The target is a coenzyme Q-binding protein COQ10 START domain-containing protein from Alphaproteobacteria, and the sequence here may be one domain of it.

Target sequence: MDFPAFTAEQLFAMVADIEGYPAFMPGCVAARVLERRADGSWLVDNVFGFGPLRSRFRSTARFAAPEWLEIVSQDGPWRRFALRWSFTPEGAGCRVDAEVTVEFRSALLAALARTGLPAAEPRIVRAFEERARRLYAGPPEDTP

Starting design, a 79-residue minibinder: GEPRTVKVIFDKDTNKLRVIVSEGDVPFDDEDDDNIIVLVLRRDPKTGEFTLETNDPEVYKNYHEYLFFLAFLFQLYFN

A model of the two together, with the target as the first chain:
Amino acid sequence: MDFPAFTAEQLFAMVADIEGYPAFMPGCVAARVLERRADGSWLVDNVFGFGPLRSRFRSTARFAAPEWLEIVSQDGPWRRFALRWSFTPEGAGCRVDAEVTVEFRSALLAALARTGLPAAEPRIVRAFEERARRLYAGPPEDTP
Amino acid sequence: GEPRTVKVIFDKDTNKLRVIVSEGDVPFDDEDDDNIIVLVLRRDPKTGEFTLETNDPEVYKNYHEYLFFLAFLFQLYFN
């Protein structure tokens, strides 16, 4: 994803605001930082949902502002989930890279996830783009 | 009315997955082949609750995980 109008610091701050995810992240019902550890990592309690269905899991977030952050979970519907966000300045803007690594407990679970991920990705990208514009682009308004 | 349905047919030998999506009920047609897993996710139109039917005992041991991913597919197809 390329953001020609937003800095690495702005986009890192947006992505690092994990408790803000329910406002824009598809499927996220709740996200709460349970503990901010001495090493700088955060323990996070997550609830994702689809209609009446809920899945609750915990994750650990580690930060190297403004360059990257990493979110890892082992107690969700996966053997291991890892998401790494990287922010590379490009001119006045920034390139954002998100790398997802998932170990599934079965080939069937992996096949189900592979079937859904290509359809889900554009919705997630759009949600992040809209969030960045809302946070940093300001309202379009003429002042008398 | 009829439940909305997502039916999945998975071949363990090839790892190929087939998905059948319907605005109505789709019958669970069990396969005689031990290498074929069938999953049928139905949403009750009155309550909104999901039910999952399968021919594989290991799916039932991990019911909530499979329910979560099938509900994810359901949301993509119907929303």

The binder sits against the target mainly through its second helix. Along that helix, E65, Y66, F69, L70, L73 and L76 meet the target's helical stretch from A107 to R123 and nearby loops, while L67, F68, F72 and Q75 reach the target's strand residues F50, L53 and S55. The binder's sheet adds V8, F10, L17, I37 and L39, which cover the target's A107, L108, A111 and L112.

All structures and outcomes here come from computation, and no affinity has been measured. Each candidate is made from the working design, the best one so far, and compared with it.

## Candidate 1: positions 8, 15 and 69

The changes are V to I at position 8, N to G at position 15 and F to L at position 69. V8 rests on the target's L112, N15 grazes A107 and R114, and F69 nestles among P77, F104, L109, L112 and A113.

Judged against the working design, the candidate's predicted hold on the target is looser. I8 keeps L112 and G15 brushes A111, but L69 retains only a faint touch on L109. An underfilled hydrophobic pocket is the likely cost, though the changes are not tested separately. None is kept.

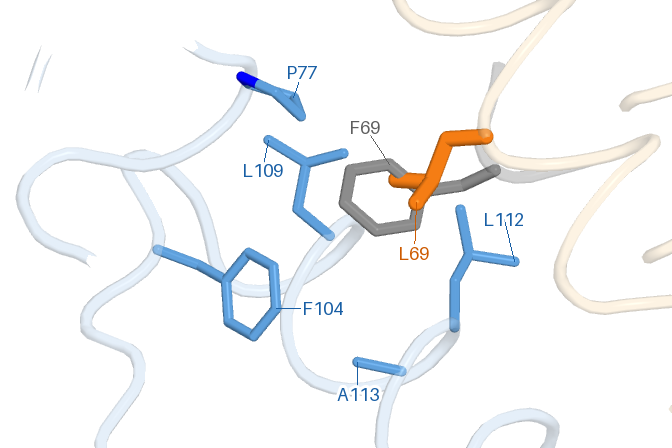
F to L at position 69 beside the target's P77, F104, L109, L112 and A113, with the old side chain gray, the new one orange and target residues blue. Here and below, any dashes link polar atoms that lie close in one sampled model; the text follows the consensus of the predictions, so the two can differ.

## Candidate 2: positions 15, 43 and 75

This candidate has N to L at position 15, R to Q at position 43 and Q to S at position 75. N15 lies at the edge of the target's A107 and R114, R43 has no lasting contact, and Q75 leans on the target's F50.

Applied to the working design, the set is predicted to favor binding. Each new residue touches much what the old one did, and the binder's L76 gains a backbone hydrogen bond to the target's R123. That bond may help, but no single change can be credited. All three carry forward.

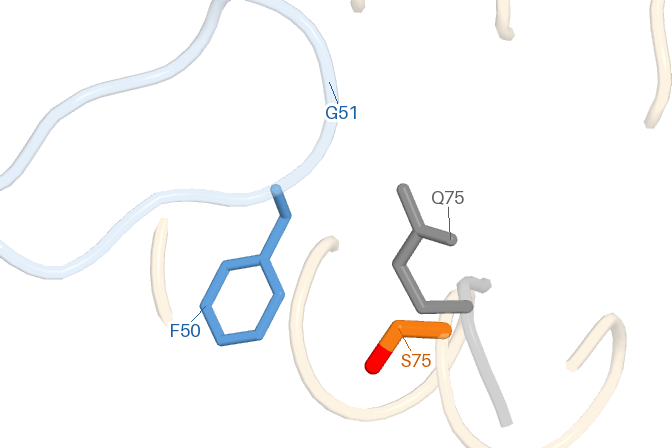
Q to S at position 75, with the target's F50 and G51.

## Candidate 3: positions 66, 73 and 79

The changes are Y to Q at position 66, L to F at position 73 and N to D at position 79. Y66 hydrogen-bonds to the target's S106 and lies across L108, L109 and L112. L73 meets L112 and T115, and N79 just reaches R123.

By prediction, this candidate should bind far less tightly than the working design. Q66 only skims S106 and L109, F73 turns toward F104, L112, A113 and G116, and D79 stays marginal. The binder's F69 picks up the target's W78, but I37 and L39 lose L108, and E65 no longer lies against R105. Uncovering the leucines around position 66 plausibly contributes. The set is dropped.

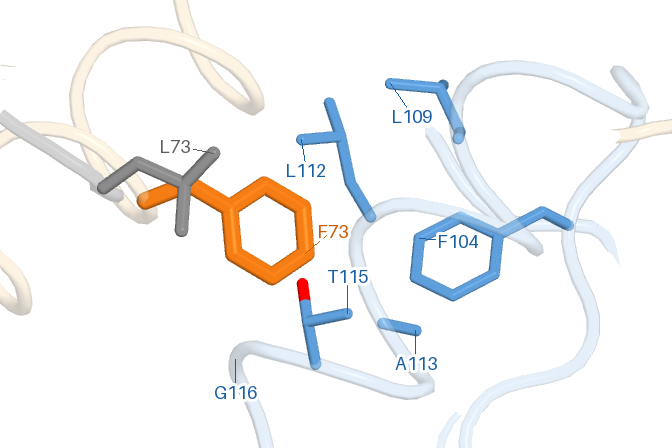
L to F at position 73, with the target's F104, L109, L112, A113, T115 and G116.

## Candidate 4: position 67

The only change is L to K at position 67, where the leucine sits against the target's L53.

The candidate's modelled grip is looser than the working design's. K67 still reaches L53, but its neighbors shift. The binder's F50 gains the target's P52, F68 trades P77 for R54, E65 loses its packing with R105, and L70 loses L112. A charged side chain probably suits this nonpolar spot less well. L67 stays.

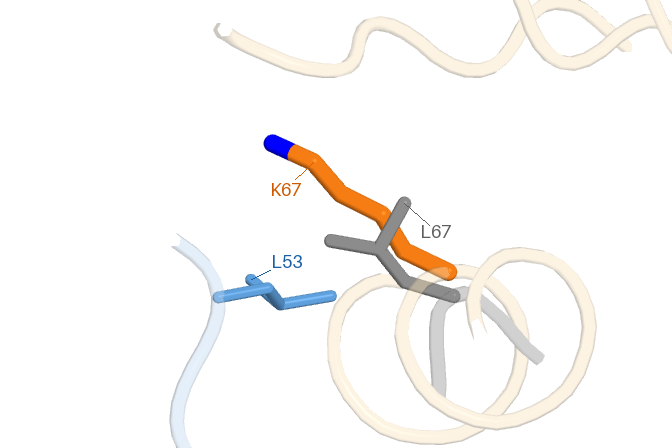
L to K at position 67, with the target's L53.

## Candidate 5: position 66

Here Y to Q at position 66 is made alone. The tyrosine offers its hydroxyl to the target's S106 and its ring to L108, L109 and L112.

In the model, the change strongly disfavors binding. Q66 keeps only L109, the binder's E65 loses its salt bridge to R105, and L73 leaves T115. Glutamine can form hydrogen bonds but apparently cannot replace a ring that both covers the leucines and places the polar group. This change alone could account for a loss like that of candidate 3. Y66 stays.

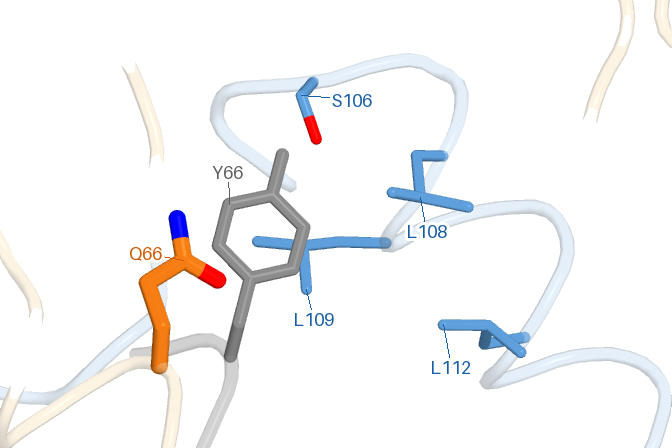
Y to Q at position 66, with the target's S106, L108, L109 and L112.

## Candidate 6: position 5

The change is T to S at position 5, in the binder's first strand, which at this point has no persistent contact with the target.

The candidate is expected to bind less tightly than the working design. S5 makes no contact either, so the interface does not explain the result. Threonine's branched side chain generally favors strands, so an effect on the binder's fold is possible. T5 stays.

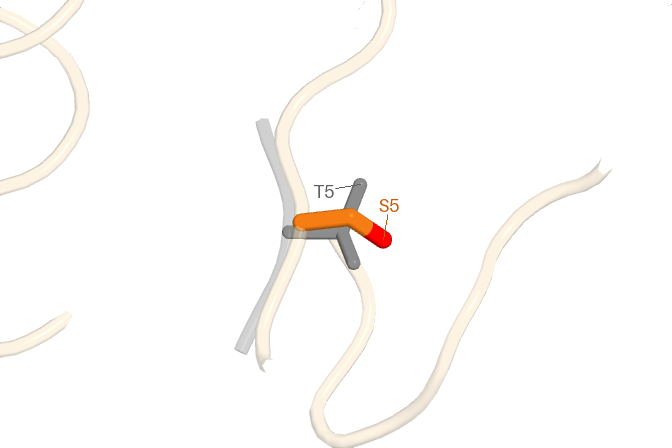
T to S at position 5, with no target residue near enough to draw.

## Candidate 7: position 39

The change is L to M at position 39, where the binder's third strand meets the target's L108.

The predicted hold is neither firmer nor looser than the working design's. M39 keeps L108 and extends to L112. Either hydrophobic chain seems to serve, and the added reach brings no clear gain. The working design keeps L39.

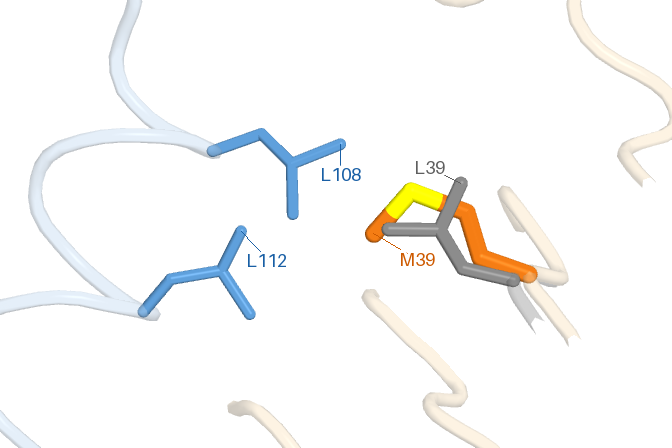
L to M at position 39, with the target's L108 and L112.

## Candidate 8: positions 10, 65 and 72

The changes are F to N at position 10, E to Q at position 65 and F to Y at position 72. F10 covers the target's A107, L108 and A111. E65 touches P77 and L109 and forms a salt bridge with R105. F72 lies between the target's F50, G116 and A120.

Together they are computed to disfavor binding heavily. N10 keeps only L108, Q65 only L109, and Y72 loses A120. The binder's L39 also comes off L108. Added polarity at 10 and 72 likely suits these nonpolar surfaces poorly, but the blame cannot be divided. None is kept.

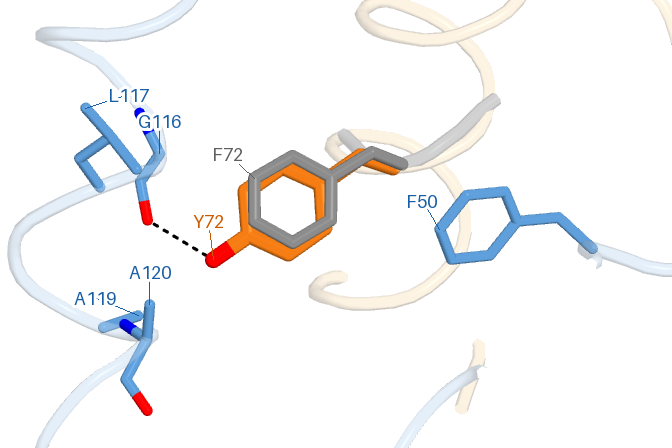
F to Y at position 72, with the target's F50, G116, L117, A119 and A120.

## Candidate 9: position 68

The change is F to V at position 68, whose ring spans the target's F50, S55 and P77.

The candidate should, in the model, bind less tightly than the working design. V68 touches S55 alone. Valine seems too short to bridge the target's strands and the P77 loop, and it is also a poorer helix former. F68 stays.

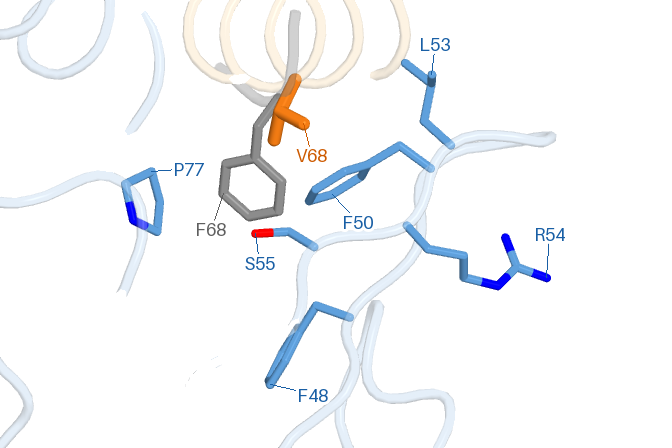
F to V at position 68, with the target's F48, F50, L53, R54, S55 and P77.

## Candidate 10: position 65

The change is E to P at position 65. The glutamate lies against the target's P77, R105 and L109, and pairs its charge with R105.

Compared with the working design, the predicted hold is firmer. P65 gives up R105 and keeps P77 and L109, so the salt bridge is dispensable. Proline's compact nonpolar ring may suit those two residues, and it may also steady the local backbone. Q65 in candidate 8 had neither that ring nor the P77 contact. P65 carries forward.

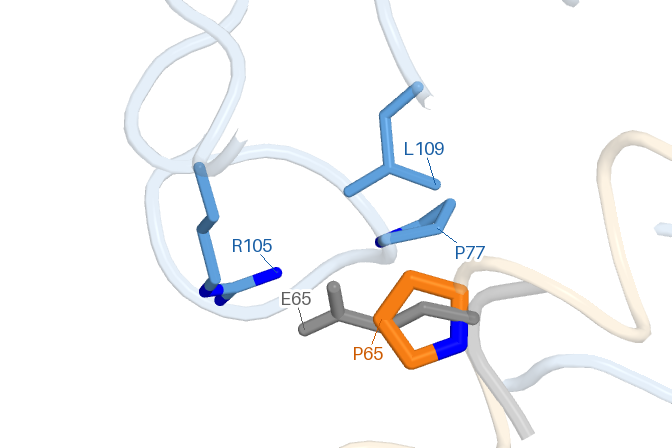
E to P at position 65, with the target's P77, R105 and L109.

## Candidate 11: positions 17, 49 and 68

This candidate has L to G at position 17, E to L at position 49 and F to Y at position 68. L17 meets the target's A111, L112 and T115, E49 touches P52, and F68 contacts F50, S55 and P77.

The set is predicted to disfavor binding severely. No reliable bound arrangement emerges, so new contacts cannot be read. Glycine removes a hydrophobic side chain and may weaken the strand, but the other changes could matter too. All are discarded.

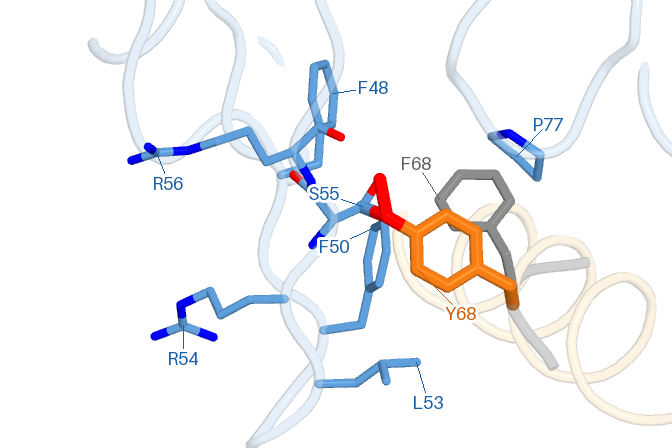
F to Y at position 68, with the target's F48, F50, L53, R54, S55, R56 and P77.

## Candidate 12: position 71

The change is A to I at position 71, where the alanine's methyl group meets the target's F50.

The candidate is expected to bind much less tightly than the working design. I71 touches the target's F50 and L53. The binder's H64 and F68 also gain L53, while its own F50 loses that residue. The branched side chain probably crowds a close fit, so the added contacts may reflect displacement. A71 stays.

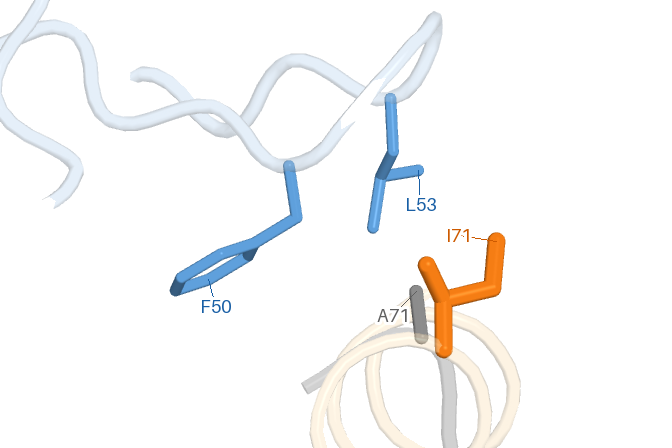
A to I at position 71, with the target's F50 and L53.

## Candidate 13: positions 20, 69 and 70

The changes are I to L at position 20, F to M at position 69 and L to V at position 70. I20 makes no regular contact with the target, F69 now sits among P77, F104, L112 and A113, and L70 touches L112.

The modelled hold is firmer than the working design's. L20 stays out of the interface, V70 keeps L112, and M69 meets F104, L109, L112 and A113. The binder's L15 gains a backbone hydrogen bond to R114, its F50 meets the target's F50, and F68 reaches F48, while H64 loses a hydrogen bond to S55. Long, flexible methionine may fill the pocket as leucine did not in candidate 1, though its share of the gain is unknown. All three carry forward.

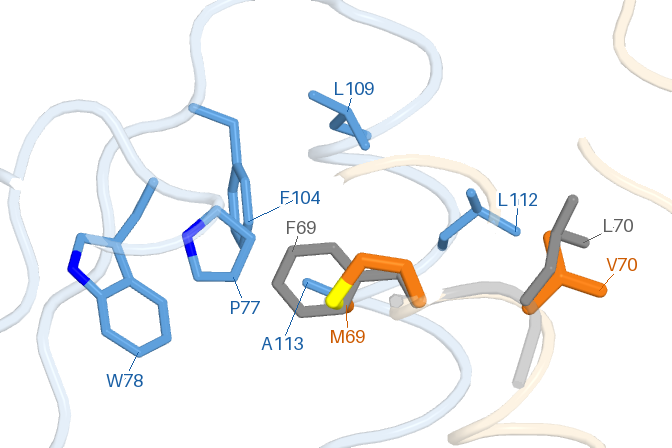
F to M at position 69 and L to V at position 70, with the target's P77, W78, F104, L109, L112 and A113.

## Candidate 14: position 71

The change is A to T at position 71, which still faces the target's F50.

It is predicted to disfavor binding strongly, and the model finds no dependable placement for the binder. Threonine, like isoleucine, branches next to the backbone. Both results suggest that this helical position has little room for such a side chain. A71 stays.

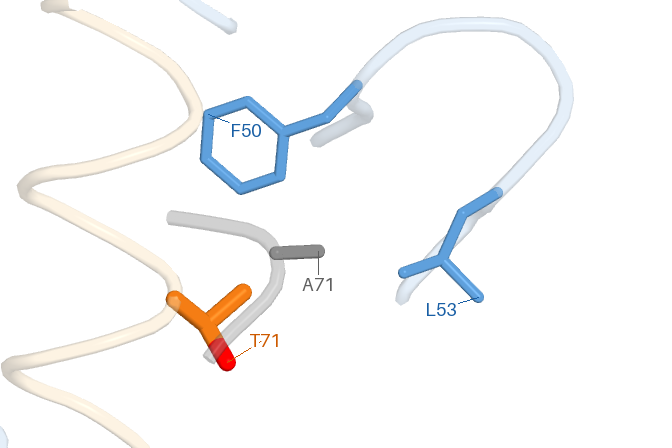
A to T at position 71, overlaid on the earlier design's pose, with the target's F50 and L53.

## Candidate 15: positions 10, 70 and 75

The changes are F to Y at position 10, V to G at position 70 and S to Q at position 75. F10 lies over the target's A107, L108 and A111, V70 touches L112, and S75 touches the target's F50.

By prediction, the candidate should bind far less tightly than the working design, and its position on the target is uncertain. Glutamine at 75 was compatible with the starting interface, so the helix-weakening glycine and the added hydroxyl at 10 are likelier causes. None is kept.

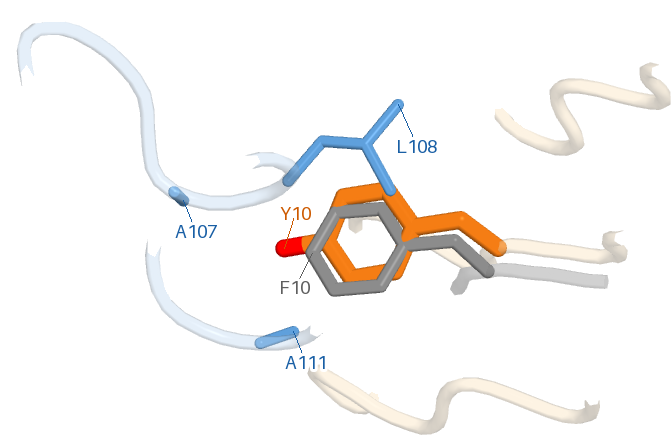
F to Y at position 10, overlaid on the earlier design's pose, with the target's A107, L108 and A111.

## Candidate 16: positions 19, 68 and 79

The changes are V to L at position 19, F to A at position 68 and N to D at position 79. V19 grazes the target's T115, F68 contacts F48, F50, L53, S55 and P77, and N79 makes a backbone hydrogen bond to R123.

The predicted hold is much looser than the working design's. L19 settles against T115, but A68 only brushes F50, L53 and S55. D79 loses the bond to R123, and the binder's L15 loses its bond to R114. Removing the ring at 68 probably contributes, in line with candidate 9. The set is dropped.

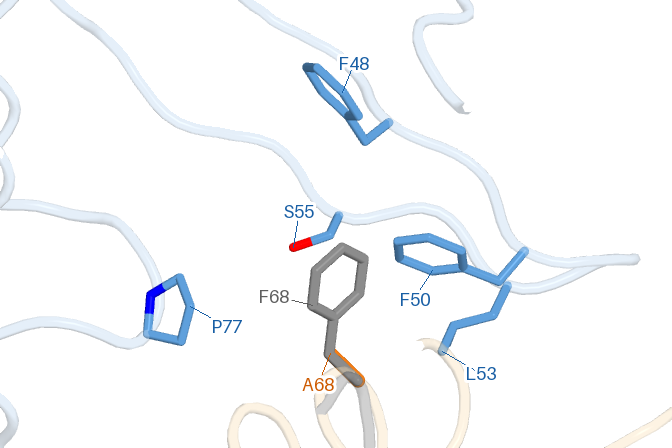
F to A at position 68, with the target's F48, F50, L53, S55 and P77.

## What the target wants

The best design overall is candidate 13, which has a confidently modelled interface and is predicted to bind far better than the start. It carries L15, L20, Q43, P65, M69, V70 and S75.

Final sequence: GEPRTVKVIFDKDTLKLRVLVSEGDVPFDDEDDDNIIVLVLRQDPKTGEFTLETNDPEVYKNYHPYLFMVAFLFSLYFN

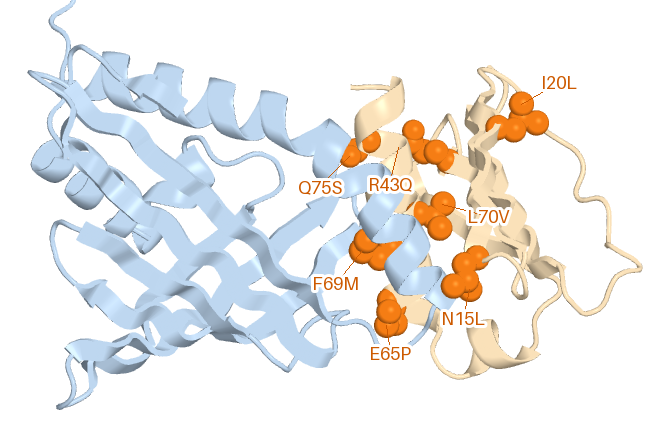
The final complex, with the target pale blue, the binder pale orange and side chains that differ from the start as orange spheres.

The predictions favor a largely hydrophobic helix laid between the target's strands and its helical stretch. Single changes give the clearest guidance: tyrosine at binder position 66 for the target's S106, L108 and L109, phenylalanine at 68 for the surface from F48 to P77, leucine at 67 for L53, and a small alanine at 71 against F50. At 65, proline is favored over a salt-bridging glutamate.

Grouped changes give weaker support for methionine or phenylalanine at 69, valine or leucine at 70, phenylalanine at 10 and 72, and leucine at 17. Leucine and methionine serve equally at 39. Backbone hydrogen bonds from the binder's L15 to the target's R114, and from L76 and N79 to R123, line the edges of the final interface.

The predictions argue against shrinking the rings at 66 and 68, placing lysine at 67, putting isoleucine or threonine at 71, and swapping T5 for serine. Glycine at 17 or 70 and added polarity at 10 or 72 are also suspect, though each appears only alongside other changes.